Nanobody variants against the co-chaperone p23

The target is the co-chaperone protein p23 from flowering plants (Mesangiospermae).

Target sequence: MSRHPEVLWAQRSDKVYLTIALPDAKDVSVKCEQRGFFSFSATSAQGESFDFSLELFGSILPEGCRTKTGLRNIISLIQKEEKGWWKRLLKSEEKPAPYLKVDWNKWCDEDEESGCYCCKNL

Starting nanobody, numbered sequentially along its chain: QLQLVESGGGLVQAGGSMRLSCAASGTVSTEEGGWHRQAPGKQRELVAKISFQFTYYDDSVKGRFTISRDNTKNTVYLQMNSLKVEDTAVYYCAATEDYFRGNYYWGQGTQVTVSS

The predicted pose of the binder on its target:
């Protein structure tokens, strides 16, 4: 039996950021499918299995998806197939699962993307 | 701190070619570089980007524009061929030294004007 990690998300016109709150993760596996399907699985430092799957609002480019595993979390970047801001993360209009939360550190409004507002300056 | 200097803009006839350059200052390598453009009265939009081996092009420029990178000069290039009047805009270079943080730095922009 596997658990869901906390997942923080933010977007830009060309990409989605996912920050997966799983410290010292092992056996990390990420799968991106062009139709907008994202799958994640990993093992915690304590040996517990964690996974989740998302059906995203739009199509993505699997070859542009990248994942970095850090000590505190895992960051996945998902490349959108078509440039544009999504009105929501998921294809479904239903309320997303409680483990999905906004990443306020990476969040910006659509109007602010092209300026320096999304940059965390010194 | 990353500083970007664009060059290569100017006036060109429709059907012509132009090459833009974006040089990053300092010794820190950029992990992603790209070009955005802003036409009068419009929002700035992504035109092309390159990170590692991945390249992306807006549909309006596919087959006409080519982005490339010279890692030894920490410079990103945009080769623009078969230029159209609708390509007229201020072109801005953007880059980050940390692909996953999303801290992007912007140049001051270079005007590209395509006349018929």
């Amino acid at each position: 039996m596997s658990r869901h990690p906390e997942v923080l998300w933010a977007q830009r016109s060309d990409k989605v950021y996912l920050t997966i709150a799983l410290p010292d993760a092992k056996d990390v596996s990420v799968k991106c499918e062009q139709r907008g399907f994202f799958s994640f699985s990993a093992t915690s430092a304590q040996g517990e299995s964690f996974d989740f799957s998302l059906e995203l609002f739009g199509s993505i480019l699997p070859e542009g998806c990248r994942t970095k595993t850090g000590l505190r979390n895992i960051i996945s970047l998902i490349q959108k197939e078509e440039k544009g801001w999504w009105k929501r993360l998921l294809k479904s209009e239903e309320k997303p699962a409680p483990y999905l939360k906004v990443d306020w550190n990476k969040w910006c409004d659509e109007d602010e993307e092209s300026g320096c507002y999304c940059c965390k300056n010194l | 701190q990353l500083q970007l200097v664009e060059s290569g803009g100017g006036l060109v006839q429709a059907g012509g070619s132009m090459r833009l350059s974006c040089a990053a200052s300092g010794t820190v390598s950029t992990e992603e570089g790209g070009w955005h453009r802003q036409a009068p009265g419009k929002q700035r939009e992504l035109v092309a980007k390159i990170s590692f081996q991945f390249t992306y092009y807006d549909d309006s420029v596919k087959g006409r524009f080519t982005i490339s990178r010279d890692n030894t000069k920490n410079t990103v290039y945009l080769q623009m061929n078969s230029l159209k009047v609708e390509d007229t805009a201020v072109y801005y270079c953007a880059a980050t030294e940390d692909y996953f943080r999303g801290n992007y730095y912007w140049g001051q922009g270079t005007q590209v004007t395509v006349s018929s």

All structures and effects on binding described here are computed predictions, not laboratory measurements.

Q: What follows from mutating the binder's serine 51 to glutamate in CDR2 and tyrosine 99 to isoleucine in CDR3?

A: The variant ranks far higher and becomes the parent. Ser51 has no stable partner, whereas Glu51 forms a salt bridge with target Arg66. Ile99 still rests against that arginine but lacks the tyrosine's contact with target Leu77 and hydrogen bond to Gln79. The new charge pair plausibly helps, though neither mutation is tested alone.

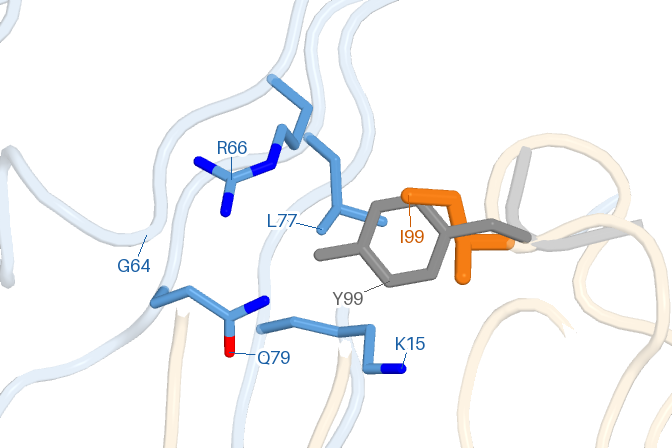
Tyrosine 99 to isoleucine, with the old side chain gray, the new one orange, and target residues including Arg66, Leu77 and Gln79 blue. Throughout, dashed lines are the polar contacts of just the one model drawn; a bond that most other predictions lack is treated as absent in the text.

Q: How does the binder fare with asparagine 103 to threonine and tyrosine 105 to leucine, both in CDR3?

A: It ranks far lower than the parent. Asn103 lies against target Asn121 and Tyr105 grazes it, while neither replacement holds a contact. The binder shifts, and its Glu45 loses a salt bridge to target Lys83, so the original pair may help position it.

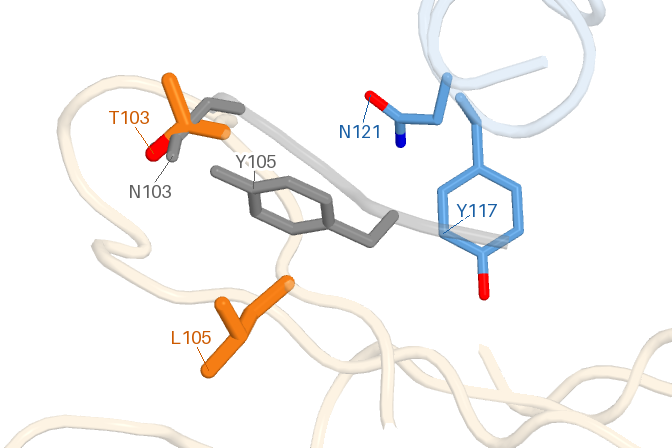
Asparagine 103 to threonine and tyrosine 105 to leucine, beside target Tyr117 and Asn121.

Q: What does phenylalanine 52 to aspartate do in CDR2?

A: The ranking is about the same, and the parent stays. Neither side chain engages the target steadily, which may explain why so different a residue is tolerated.

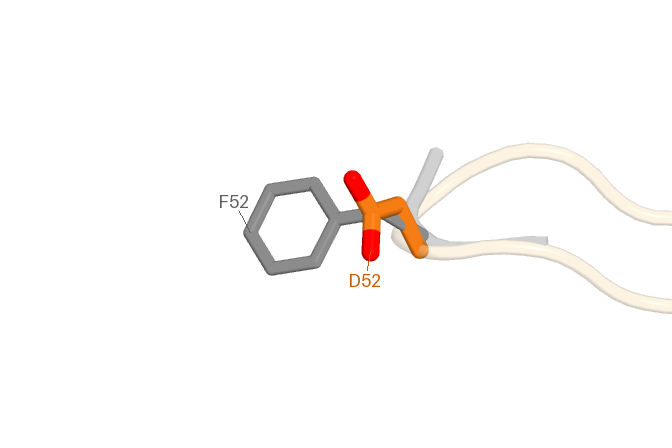
Phenylalanine 52 to aspartate, with no target residue close enough to draw.

Q: What happens with lysine 49 to valine and aspartate 58 to glutamate, both in CDR2?

A: This pair ranks far lower. In the parent, Lys49 forms a salt bridge with target Asp14 and a hydrogen bond to Gln79, while binder Asp58 pairs with target Lys83. The variant cannot be placed reliably on the target. Valine can supply neither of the lysine's polar bonds, a possible cause, but the longer acid at 58 may also matter.

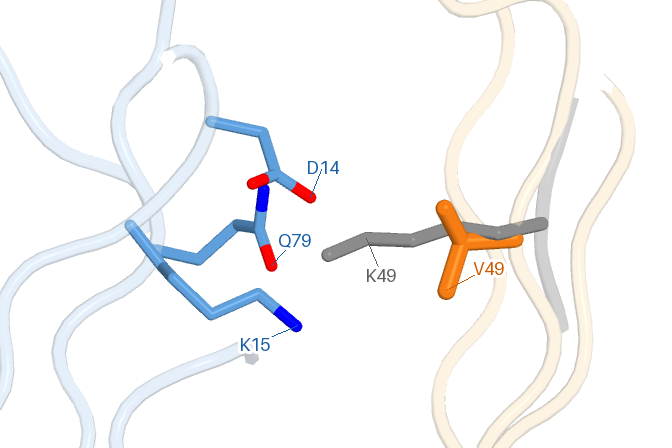
Lysine 49 to valine, near target Asp14, Lys15 and Gln79.

Q: Where does glycine 33 to methionine, in CDR1, place the binder?

A: It ranks higher, and Met33 is carried forward. Neither residue has a lasting contact with the target, so the contacts do not explain the gain.

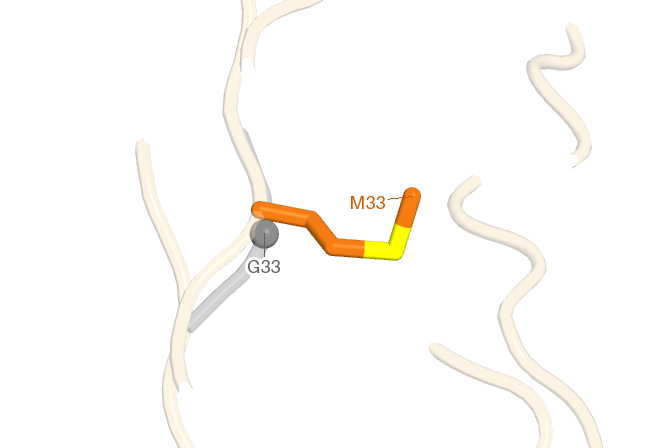
Glycine 33 to methionine, with no target residue within drawing range.

Q: What is the effect of lysine 49 to glutamate in CDR2 with phenylalanine 100 to lysine in CDR3?

A: The result ranks far lower. Phe100 covers the target's strand residues Arg66, Thr67, Lys68 and Ile75, whereas Lys100 finds no steady partner. The binder adopts a different pose, with Glu49 pairing with target Arg72 where Lys49 pairs with Asp14. Both the lost aromatic surface and the reversed charge may contribute.

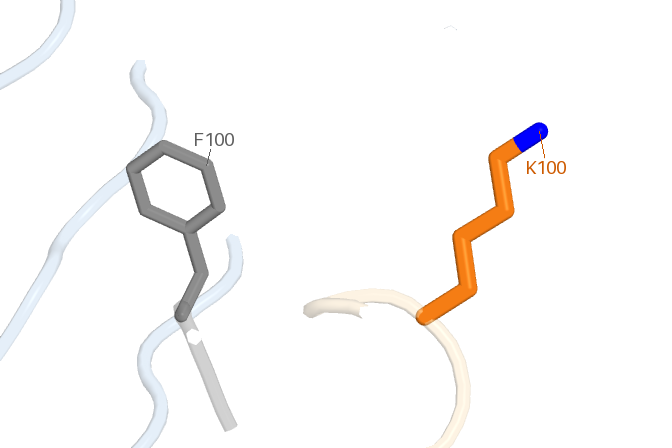
Phenylalanine 100 to lysine, with the old binder laid onto the new pose and no target residue near enough to draw.

Q: How about glutamate 32 to tyrosine in CDR1 with tyrosine 104 to phenylalanine in CDR3?

A: The variant ranks far lower. Target Lys15 loses both a salt bridge from Glu32 and a hydrogen bond from Tyr104. Tyr32 has no stable contact, and Phe104 leans on target Tyr117. Binder Glu51 also loses its bridge to target Arg66, and a new one between binder Asp98 and target Lys68 apparently does not compensate.

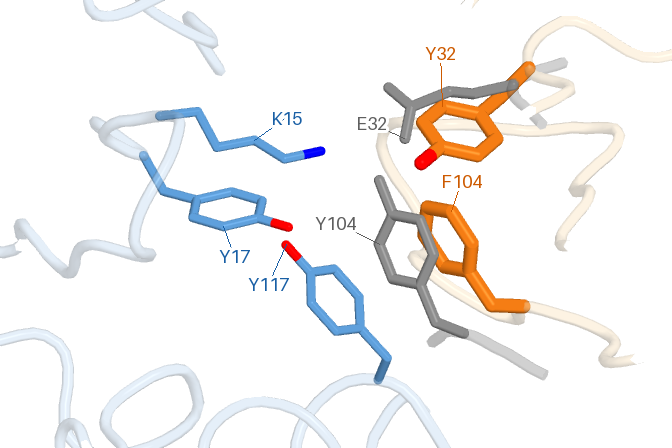
Tyrosine 104 to phenylalanine and glutamate 32 to tyrosine, with target Lys15, Tyr17 and Tyr117.

Q: What comes of glutamate 51 to leucine in CDR2 and tyrosine 105 to arginine in CDR3?

A: Together they rank lower. Uncharged Leu51 cannot keep the salt bridge to target Arg66 and sits against Gln79 instead. Arg105 loses the tyrosine's faint contact with target Cys119, and the binder shifts. This fits a preference for an acid at 51, without isolating it.

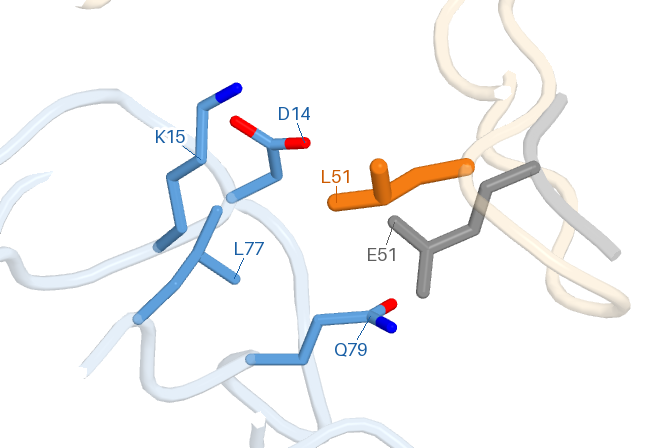
Glutamate 51 to leucine, with the old binder laid onto the new pose, near target Asp14, Lys15, Leu77 and Gln79.

Q: How do tyrosine 56 to phenylalanine in CDR2 and isoleucine 99 to proline in CDR3 compare with the parent?

A: They rank lower. Tyr56 rests on target Leu61 and hydrogen-bonds to the backbone of Lys83, while Phe56, lacking the hydroxyl, only skims those loops. Pro99 keeps the isoleucine's contact with target Leu77, leaves Arg66 and gains a backbone hydrogen bond to Tyr17. The missing hydroxyl is a plausible cost, though proline may share responsibility.

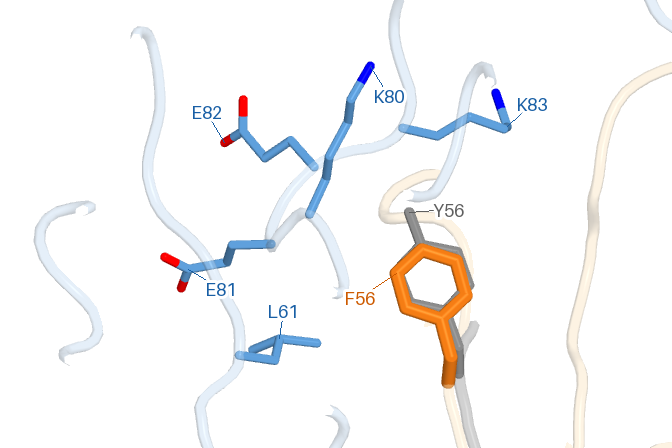
Tyrosine 56 to phenylalanine, beside target Leu61 and Lys80 through Lys83.

Q: What does threonine 30 to phenylalanine do in CDR1?

A: It ranks about level with the parent and is not kept. Neither residue makes steady contact, so the added ring seems to have nothing to bury against.

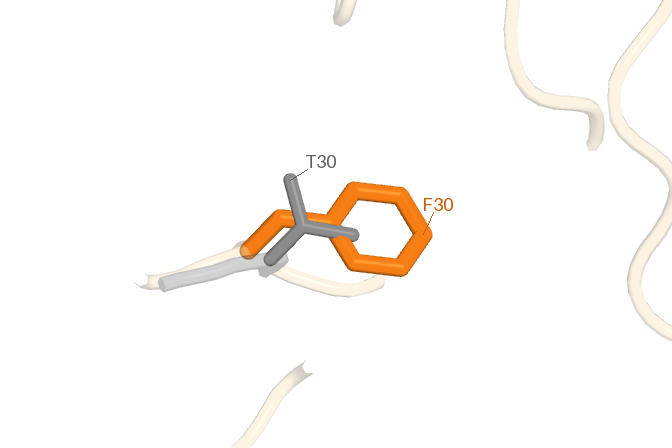
Threonine 30 to phenylalanine, with no target residue close enough to show.

Q: What happens with tyrosine 56 to glycine in CDR2?

A: The binder ranks lower. Glycine gives up both the packing against target Leu61 and the hydrogen bond to the Lys83 backbone, and binder Asp58 no longer presses against that lysine. This single mutation suggests that the tyrosine side chain matters in itself.

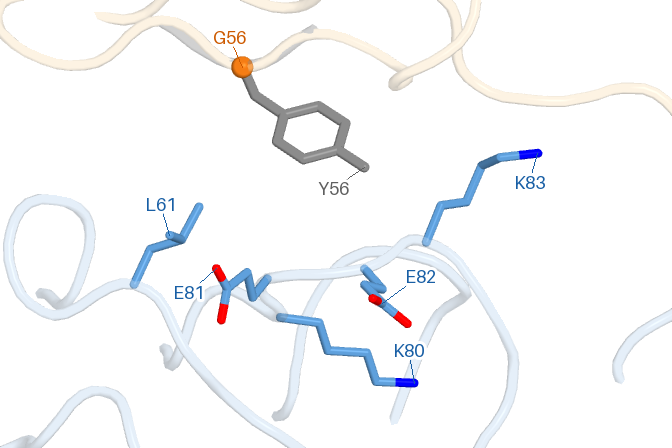
Tyrosine 56 to glycine, with target Leu61 and Lys80 through Lys83.

Q: What results from phenylalanine 52 to aspartate with glutamine 53 to aspartate in CDR2?

A: The variant ranks higher and is the new parent. Gln53 only brushes target Arg66, and neither aspartate holds a contact. In the binder's framework, His36 now meets target Tyr117, and Gln43 hydrogen-bonds to the backbone of target Asp111. Since Asp52 alone changes little in an earlier parent, Asp53 or the combination may be responsible, perhaps through longer-range attraction to Arg66.

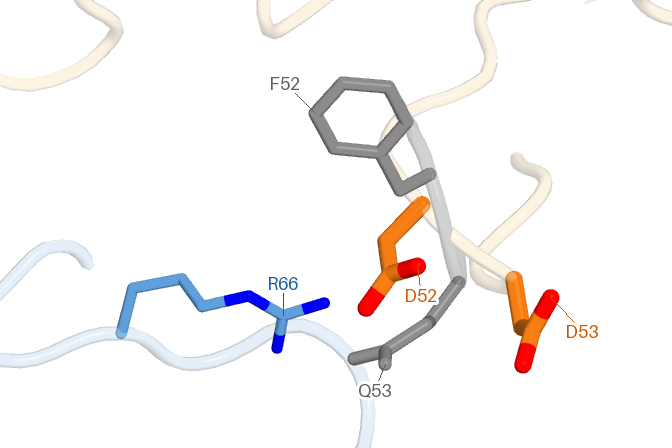
Glutamine 53 to aspartate and phenylalanine 52 to aspartate, with target Arg66.

Q: Where does asparagine 103 to tyrosine, in CDR3, rank?

A: About the same as the parent, which is retained. Glancing contacts with target Tyr117 and Cys119 give way to an equally light one with Cys118. Binder Phe100 gains contact with target Leu77 while binder His36 loses target Tyr117, changes that may offset each other.

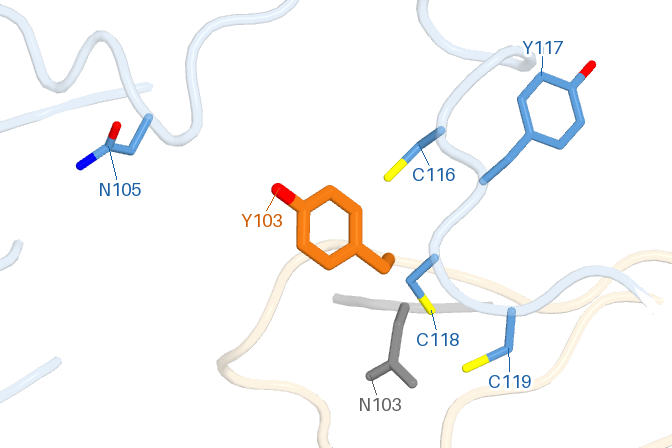
Asparagine 103 to tyrosine, near target Asn105 and Cys116 through Cys119.

Q: How does CDR2 respond to phenylalanine 54 to tyrosine with tyrosine 56 to leucine?

A: This variant ranks far lower. Tyr54 keeps the phenylalanine's contacts with target Leu61, Gly64 and Gln79 and adds a hydrogen bond to Gln79, but loses Glu63. Leu56 retains only target Asp14, giving up Leu61, Gln79 and the bond to the Lys83 backbone. That fits the other results at 56, though the hydroxyl at 54 may add a cost.

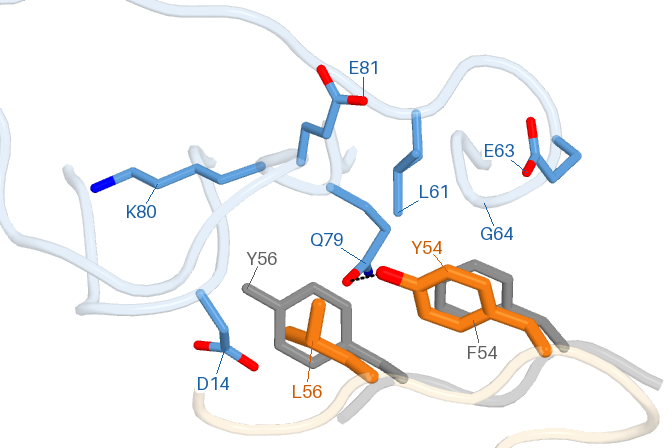
Tyrosine 56 to leucine and phenylalanine 54 to tyrosine, with target residues including Asp14, Leu61, Glu63 and Gln79.

Q: What does lysine 49 to glutamate do by itself?

A: It ranks lower. Lys49 pairs with target Asp14 and bonds to Gln79, despite the like charge of nearby Lys15. Glu49 instead pairs with target Lys15, sits close to the negative Asp14 and loses the bond to Gln79. Satisfying Asp14 and Gln79 appears to matter more at this position.

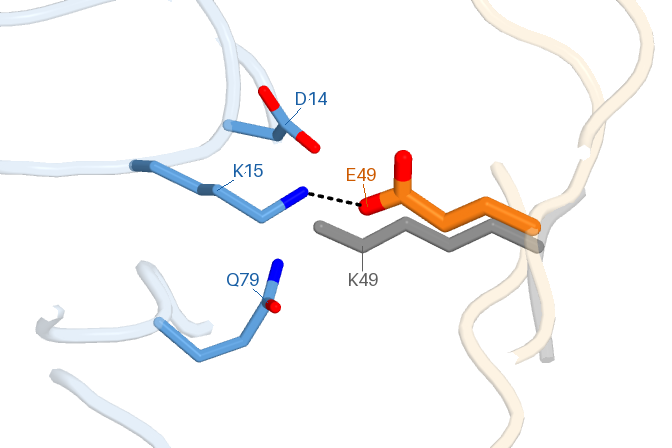
Lysine 49 to glutamate, among target Asp14, Lys15 and Gln79.

Q: What is the outcome of phenylalanine 54 to leucine in CDR2?

A: Leucine ranks lower. The Phe54 ring spans target Leu61, Glu63, Gly64 and Gln79, whereas Leu54 reaches only Glu63. Hydrophobicity alone seems insufficient, as this patch probably suits a broad, flat side chain.

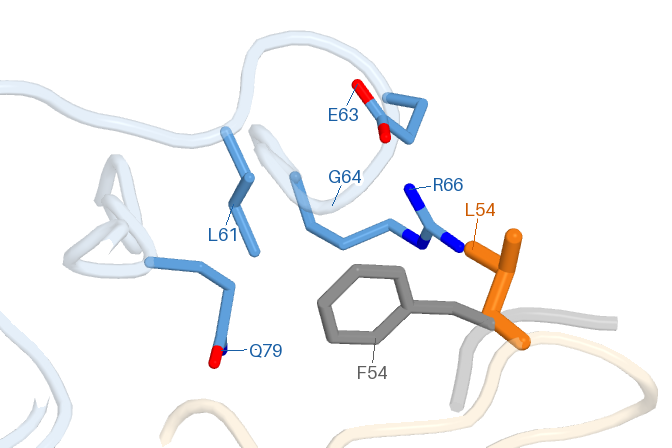
Phenylalanine 54 to leucine, with target Leu61, Glu63, Gly64, Arg66 and Gln79.

The best design overall carries Met33, Glu51, Asp52, Asp53 and Ile99. It ranks far higher than the start, and its interface is predicted with confidence.

Final sequence: QLQLVESGGGLVQAGGSMRLSCAASGTVSTEEMGWHRQAPGKQRELVAKIEDDFTYYDDSVKGRFTISRDNTKNTVYLQMNSLKVEDTAVYYCAATEDIFRGNYYWGQGTQVTVSS

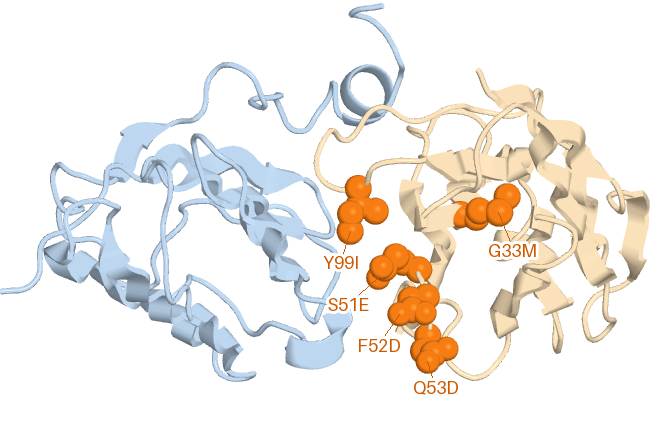
The whole final complex, with the target pale blue, the binder pale orange, and side chains that differ from the start as orange spheres.

The predictions favor a binder whose CDR2 matches the target's mixed charges: lysine at 49 for target Asp14 and Gln79, glutamate at 51 for target Arg66, and aspartate at 58, joined by framework Glu45, for target Lys83. They also favor phenylalanine at 54 and tyrosine at 56 around target Leu61, with the tyrosine bonding to the Lys83 backbone. In CDR3, the preferred design lays hydrophobic Ile99 and Phe100 across the target's strands and sets Tyr104 by target Lys15 and Tyr117, although the evidence for these positions, as for 51 and 58, comes from paired mutations.

Binder Met33 and the aspartate pair at 52 and 53 are favored without steady contacts of their own, while added rings at 30 or 103 bring no predicted gain. The predictions argue against reversing the charge at 49, shrinking the aromatics at 54 and 56, or making paired changes that strip target Lys15 of its polar partners or replace binder Asn103 and Tyr105 together.